The target is a bacterial type 1 glutamine amidotransferase. The site is a mostly helical surface near the end of its chain, mixing hydrophobic and charged side chains.

Target sequence: MKLLVLQHTPWAGPGRLLLEAFATHRIDCDLVKVWQDWIPDFNGYGGIILLGGAPNVEQEEKYPFLVEEKRFIKRAIDADKPILGFCLGHQLLASVLGAQVGPNFKPSIGFVQGHVTHDGREHPAFRNLGKTMPMFKWHSQTVLEPLPKHFSLLATSEQCQVEAFSLEQRPHILGLQFDNHVAVFEDISLWLEQDGQWLASFRSLVVRPADLLAEAHRLRTKISGDFQQFFSDYLRLIS

Starting 77-residue minibinder: MVEKVKKDFAKIKKYAKEGNYDKAVKKLKKVVRKSKNEVLIESLNLLDELDEAQLELFVNVLFTQFIYLVKEEEEKQ

Co-folded model of the target and the binder:
Amino acid sequence: MKLLVLQHTPWAGPGRLLLEAFATHRIDCDLVKVWQDWIPDFNGYGGIILLGGAPNVEQEEKYPFLVEEKRFIKRAIDADKPILGFCLGHQLLASVLGAQVGPNFKPSIGFVQGHVTHDGREHPAFRNLGKTMPMFKWHSQTVLEPLPKHFSLLATSEQCQVEAFSLEQRPHILGLQFDNHVAVFEDISLWLEQDGQWLASFRSLVVRPADLLAEAHRLRTKISGDFQQFFSDYLRLIS
Amino acid sequence: MVEKVKKDFAKIKKYAKEGNYDKAVKKLKKVVRKSKNEVLIESLNLLDELDEAQLELFVNVLFTQFIYLVKEEEEKQ
Repeated sequence: MKLLVLQHTPWAGPGRLLLEAFATHRIDCDLVKVWQDWIPDFNGYGGIILLGGAPNVEQEEKYPFLVEEKRFIKRAIDADKPILGFCLGHQLLASVLGAQVGPNFKPSIGFVQGHVTHDGREHPAFRNLGKTMPMFKWHSQTVLEPLPKHFSLLATSEQCQVEAFSLEQRPHILGLQFDNHVAVFEDISLWLEQDGQWLASFRSLVVRPADLLAEAHRLRTKISGDFQQFFSDYLRLIS
Repeated sequence: MVEKVKKDFAKIKKYAKEGNYDKAVKKLKKVVRKSKNEVLIESLNLLDELDEAQLELFVNVLFTQFIYLVKEEEEKQ
């Protein structure tokens, strides 16, 4: 199986846990840096992964690639292609599907406890995970409620109502607001370095980088196990 | 004070790049403890659990946080 991976920001590529999952399952991928590369036709790929990044969904003037990417996502949805979105990718997917995207009630940065809903426990990618799980958060925008009727809410948390969604009867179209594919010491270190100014712009938010890295270190086994189980089941779903 | 911190961390990073991790750790602990910042001092507890590549990343993160805190203290004065 070959996957198409769309990257929106130079430092926000596939995380170590995603790359490890690719190696474990012998997944080949084409990584497309949408700010400099054309997005190829999806017909040669078993699925599409939309990574996070710095843009907001509505910033088409500042990031012109968003216009073409949304059209691409729309075509892929209409062709019933498997799509997995993380963070910005989750928001882009939701927006193309008719959901509203806007500011969260507060920035969500760091680790929170996520809660898998009833629909989430029925979803093939989530049903082998626990009813709760640690989620690594790095966003100030969110998919807003109410969700369109054809959405299934799969997970929530105290910091974000829509942590995960899929489509009714189309579980292979899946969005996750949280970034567990990067939730390891090494990737979080890079994001702390690269996003320092963005983090400082939130006057009411205090980020303690060393505490965050200590938490990532402590949670590594749990998050790695959860991510590998999730991705293995997602691959089974789309195969 | 910012320049002093930059000089101290440049030395720490040099030790780490040269593979002299014992010296890097020793110097880092000394610099952080002199700050008397409890959050930074508490973070030193990780050092015994980090491998060499993680140590280099941690030094960069601590440097950035240290500079931010020094600048904040100077602005409040």

All structures and outcomes here are computed predictions, not measurements. Each variant builds on the parent sequence, the best design so far. Mutated residues are the binder's, and the partners they touch are the target's.

## Variant 1

Neither Tyr68 nor Glu72 touches the target steadily. Does the binder hold on more tightly with isoleucine and glutamine in their respective places?

Result: Seemingly yes; the predicted grip is far tighter, and this becomes the parent sequence. Ile68 rests against Gly196 and Gln197, Gln72 grazes Ala200, and binder Glu42 gains a salt bridge to Arg208. Isoleucine may suit the exposed backbone around glycine, though neither mutation is tested alone.

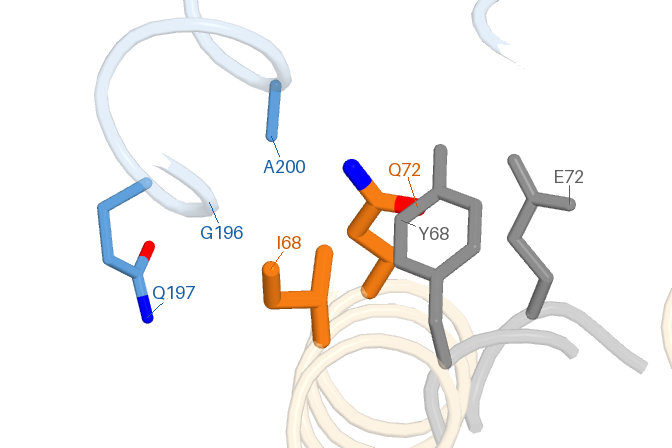
Ile68 and Gln72 with target Gly196, Gln197 and Ala200; old side chains are gray, new ones orange and target residues blue. In every panel, a dashed line is a polar contact in that particular model; some don't hold up in repeat predictions, and the text doesn't count them.

## Variant 2

Leu46 touches Ala210 and Ala214, Leu57 touches Glu186 and Ser189, and Val61 sits among Ser189, Leu192, Pro209 and Leu213. Would you expect asparagine, isoleucine and leucine in their respective places to destabilise the complex?

Result: Yes, severely, with no reliable binding arrangement predicted. Added polarity and altered shapes may spoil the hydrophobic fit.

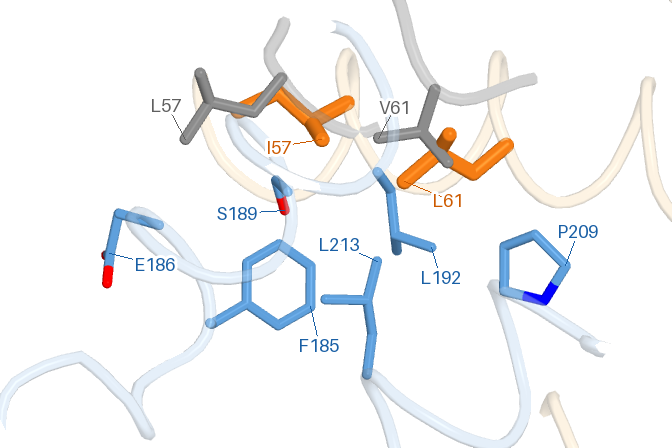
Leu61 and Ile57 with target Glu186, Ser189, Leu192 and Leu213.

## Variant 3

This variant has valine in place of Leu46 (on Ala210 and Ala214), arginine for Gln54 (hydrogen-bonded to Glu186), glutamate for Leu57 (on Glu186 and Ser189) and tyrosine for Gln65 (on Pro209). Is binding up, down or flat?

Result: Predicted sharply down. Arg54 pairs with Glu186 and Tyr65 hydrogen-bonds to Leu192's backbone, but Arg54 nears Arg220 and Glu57 nears Glu186. Repulsion may outweigh the gains.

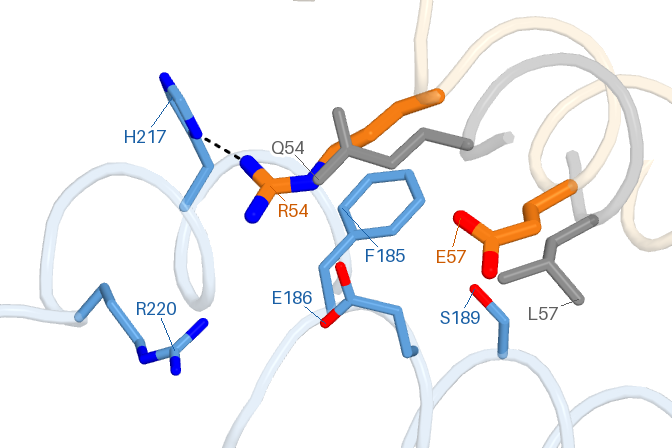
Arg54 and Glu57 with target Glu186, His217 and Arg220.

## Variant 4

Isoleucine goes in place of Leu57 (on Glu186 and Ser189) and glutamate in place of Gln72 (grazing Ala200). Off the interface, leucine replaces Ala16 and glutamate replaces Phe63. Is the hold tighter?

Result: Seemingly not; the modelled grip loosens greatly. Ile57 trades leucine's partners for Phe185, and binder Val39 leaves Arg208. Isoleucine's branching may fit poorly here.

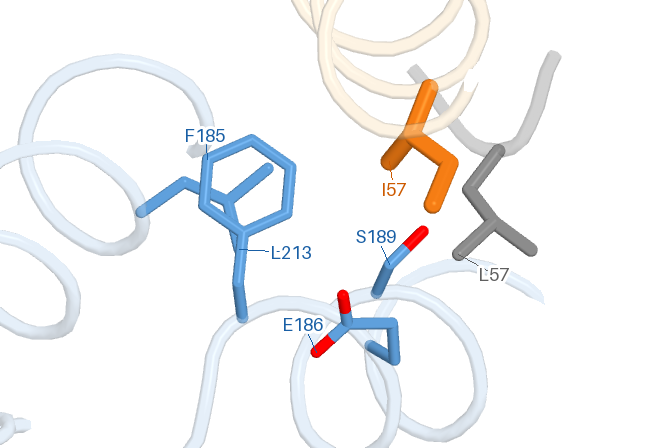
Ile57 with target Phe185, Glu186 and Ser189.

## Variant 5

Threonine and isoleucine go in place of Val39 and Glu42 (both meeting Arg208), arginine replaces Gln54 (on Phe185 and Glu186), and tyrosine replaces Phe58 (on Ala210 and Leu213). Is the complex destabilised?

Result: Yes, predicted stability falls steeply. Ile42 loses the Arg208 salt bridge, and Arg54, though paired with Glu186, again approaches Arg220. Both plausibly hurt.

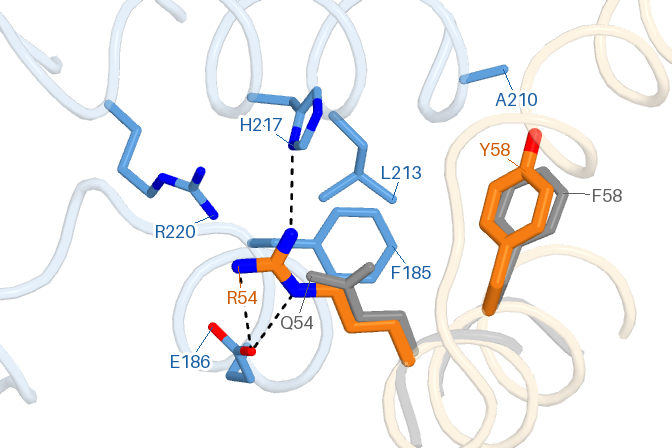
Arg54 and Tyr58 with target Glu186, Ala210, Leu213 and Arg220.

## Variant 6

Up, down or flat: binding with tyrosine in place of Glu42 (paired with Arg208) and histidine in place of Ile68 (on Gly196 and Gln197)?

Result: Far down in the prediction, which cannot place the binder with confidence. Losing a charge pair and a hydrophobic contact together may be responsible.

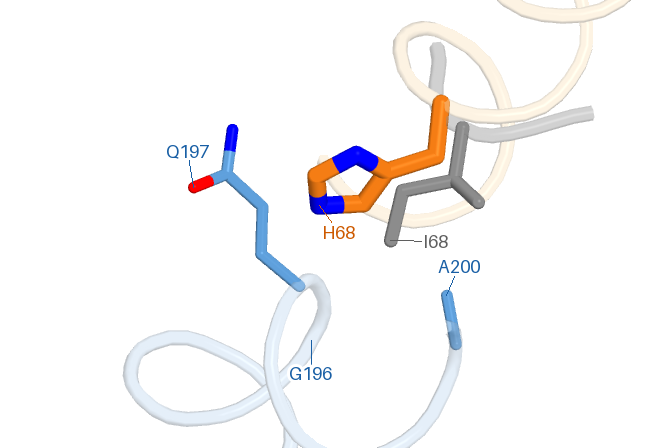
His68 with target Gly196, Gln197 and Ala200.

## Variant 7

Leucine goes in place of Val39 (on Arg208), proline replaces Ser43 (grazing Ala210), and methionine replaces Ile68 (on Gly196 and Gln197). Does the grip tighten?

Result: Seemingly not; it is predicted to loosen. The binder shifts: Pro43 meets Ala210, Met68 only brushes Val207 and Arg208, and binder Glu42 loses its salt bridge. Proline may distort its helix.

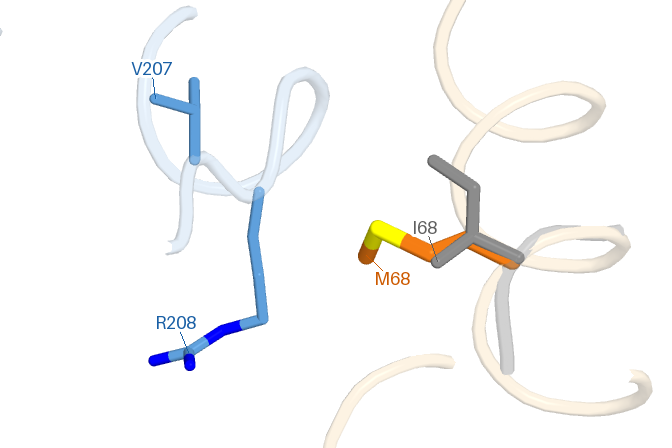
Met68 with target Val207 and Arg208, the old binder overlaid on the new pose.

## Variant 8

Lysines go in place of Glu42 (paired with Arg208) and Gln54 (hydrogen-bonded to Glu186), and valine replaces Leu50 (on Phe185). Would this destabilise the complex?

Result: Yes, the modelled complex is far less stable. Val50 keeps Phe185 and Lys54 pairs with Glu186, but Lys42 loses Arg208, probably because both are positive.

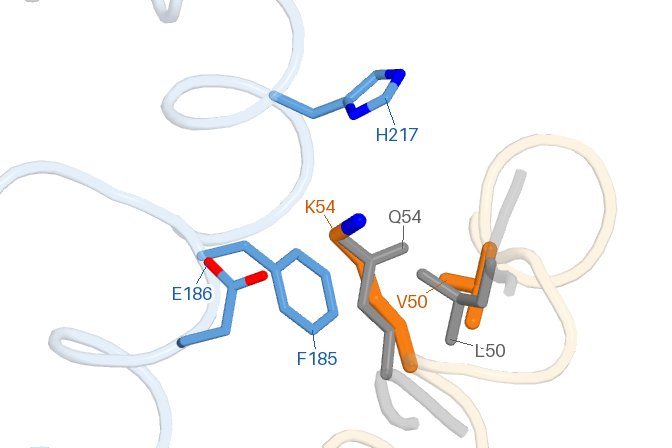
Lys54 and Val50 with target Phe185, Glu186 and His217.

## Variant 9

Tyrosines go in place of Glu49 (grazing His217) and Gln54 (on Phe185 and Glu186). Does binding go up, down or stay flat?

Result: Predicted far down, with no dependable docking. The rings may be too bulky here.

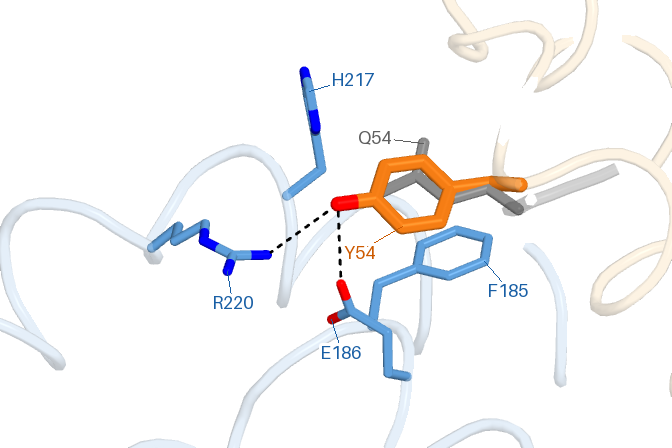
Tyr54 with target Phe185, Glu186, His217 and Arg220.

## Variant 10

Does the binder hold tighter with histidine in place of Ser43 (grazing Ala210) and arginine in place of Gln65 (on Pro209)?

Result: Seemingly not; its computed grip is far looser and its placement uncertain. Larger side chains may crowd this stretch of the target.

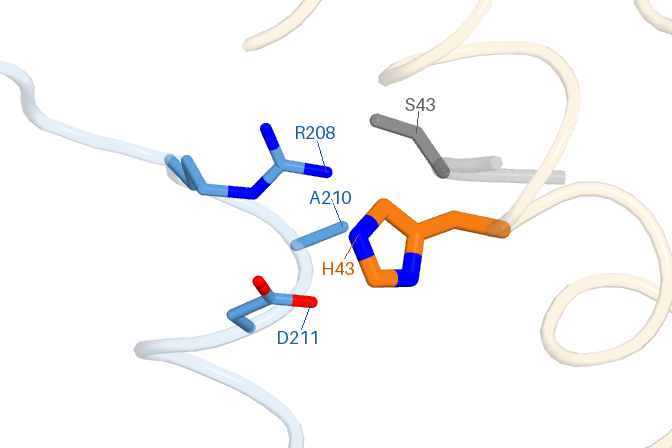
His43 with target Arg208, Ala210 and Asp211, the variant overlaid on the parent's pose.

## Variant 11

Isoleucine goes in place of Val39 (on Arg208), valine replaces Leu50 (on Phe185), and glutamate replaces Gln54 (on Phe185 and Glu186). Would you expect destabilisation?

Result: No, the complex is predicted to be stabilised, and this becomes the parent sequence. Ile39 and Val50 keep the same partners, while binder Leu46 gains Leu213. Glu54 hydrogen-bonds to His217, which may offset having negative Glu186 nearby.

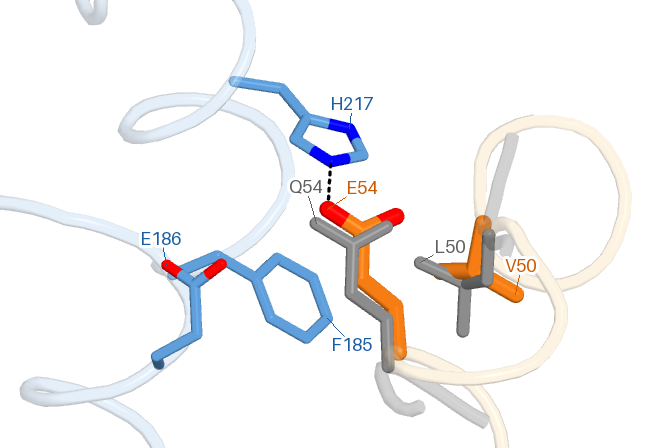
Glu54 and Val50 with target Phe185, Glu186 and His217.

## Variant 12

Valine goes in place of Thr64 (on Glu193), serine replaces Glu49 (a backbone hydrogen bond with His217), leucine replaces Val50 (on Phe185), and isoleucine replaces Val25 (off the interface). Up, down or flat?

Result: Predicted binding is up, and these mutations carry forward. Val64 and Leu50 keep the same partners, and Ser49 merely skims His217. Binder Leu57 gains Ser189 and Ile68 gains Ala200, suggesting that their helix sits more snugly.

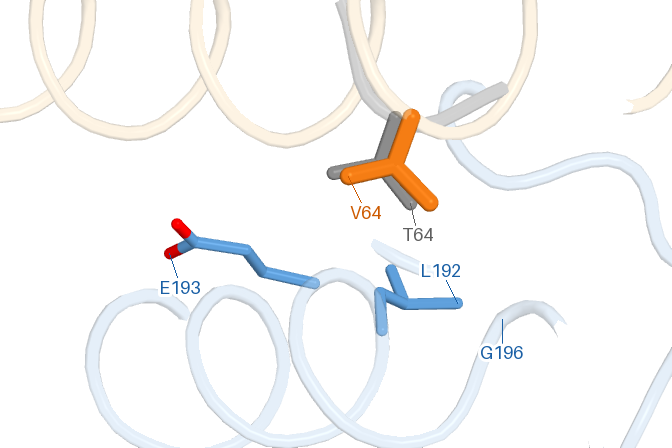
Val64 with target Leu192, Glu193 and Gly196.

## Variant 13

Neither Glu18 nor Ala53 has a steady target partner. Do lysine and glutamate in their respective places tighten the hold?

Result: Seemingly not; the predicted grip stays similar, so the parent sequence stands. Glu53 forms a salt bridge with target Arg16 but nears Glu186, and the effects may cancel.

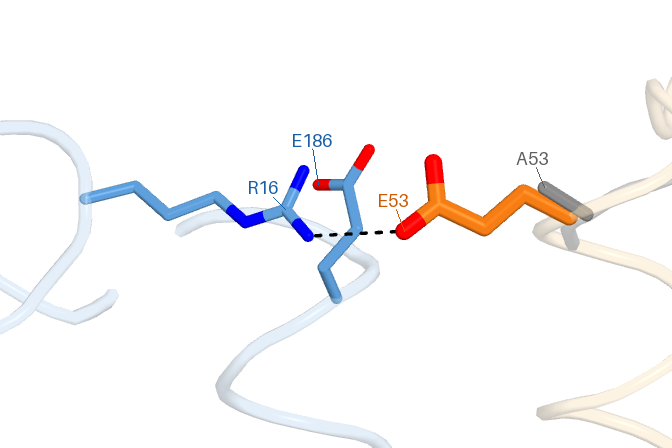
Glu53 with target Arg16 and Glu186.

## Variant 14

Glutamine and methionine go in place of Leu46 and Phe58 (both touching Ala210 and Leu213), and phenylalanines replace Leu50 and Leu57 (both touching Phe185). Does stability suffer?

Result: Yes, heavily, according to the prediction, which finds no convincing fit. Reshaping so much of the hydrophobic centre probably disrupts its packing.

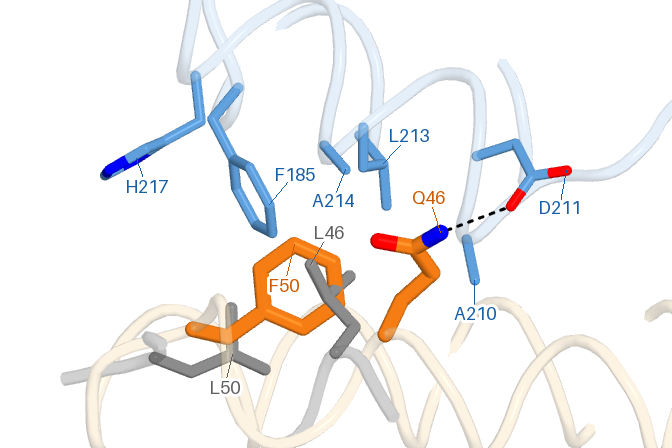
Gln46 and Phe50 with target Phe185, Ala210, Leu213 and Ala214.

## Variant 15

Up, down or flat: binding with tyrosine in place of Ser43 (grazing Ala210) and asparagine in place of Lys71 (no steady partner)?

Result: Predicted steeply down, with the binder's position unresolved. As with histidine, position 43 may lack room for a ring.

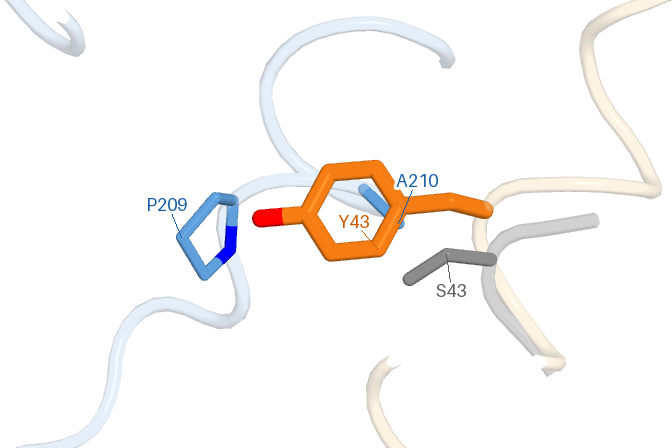
Tyr43 with target Pro209 and Ala210.

## Variant 16

Methionines go in place of Leu46 (on Ala210, Leu213 and Ala214) and Val64 (on Glu193), phenylalanine replaces Leu57 (on Phe185, Glu186 and Ser189), and serine replaces Asn60 (on Glu193). Is the grip tighter?

Result: Seemingly not; it is modelled as far looser, with no trustworthy arrangement. Longer or bulkier side chains may overfill the interface.

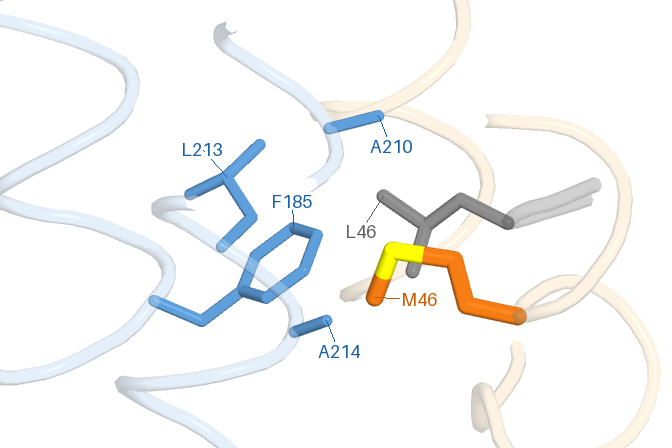
Met46 with target Phe185, Ala210, Leu213 and Ala214.

## Variant 17

Proline goes in place of Glu52, and glutamates replace Ala53 and Lys76; none of the originals touches the target steadily. Would this destabilise the complex?

Result: No, predicted stability stays about the same, and the mutations are not kept. Glu53 again pairs with target Arg16 beside Glu186, perhaps for no net gain.

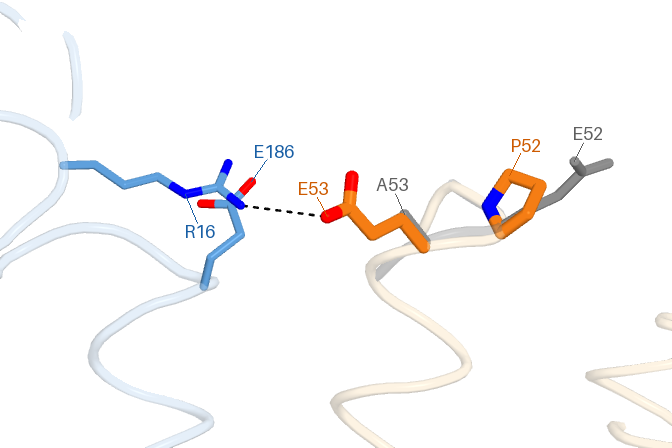
Glu53 and Pro52 with target Arg16 and Glu186.

## What this target wants

The best design is variant 12, predicted to bind far better than the start, with a confidently modelled interface.

Final sequence: MVEKVKKDFAKIKKYAKEGNYDKAIKKLKKVVRKSKNEILIESLNLLDSLDEAELELFVNVLFVQFIILVKQEEEKQ

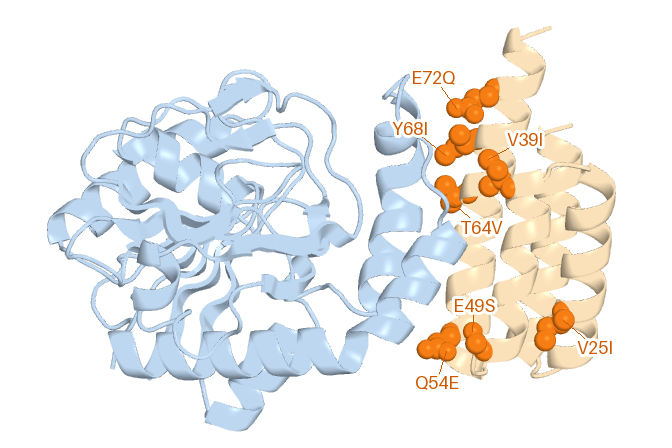
The final complex, with the target pale blue, the binder pale orange and side chains that differ from the start as orange spheres.

The predictions favor a closely fitted hydrophobic centre: binder Leu46 and Phe58 on target Ala210 and Leu213, Leu57 and either leucine or valine at 50 on Phe185, and Val61 on Leu192 and Pro209. Compact Val64 and Ile68 extend this surface over target Glu193 and Gly196, alongside the binder's polar Asn60 and Gln65.

At the edges, they favor binder Ile39 and a negative Glu42 against target Arg208, and glutamate at 54 hydrogen-bonding to His217.

They disfavor rings or proline at binder position 43, positive charge or tyrosine at 54, and the replacements tried for Glu42, Leu46, Leu57 and Ile68. New salt bridges beside a like charge bring no predicted benefit. Because the mutations come in groups, each single-position preference remains an inference.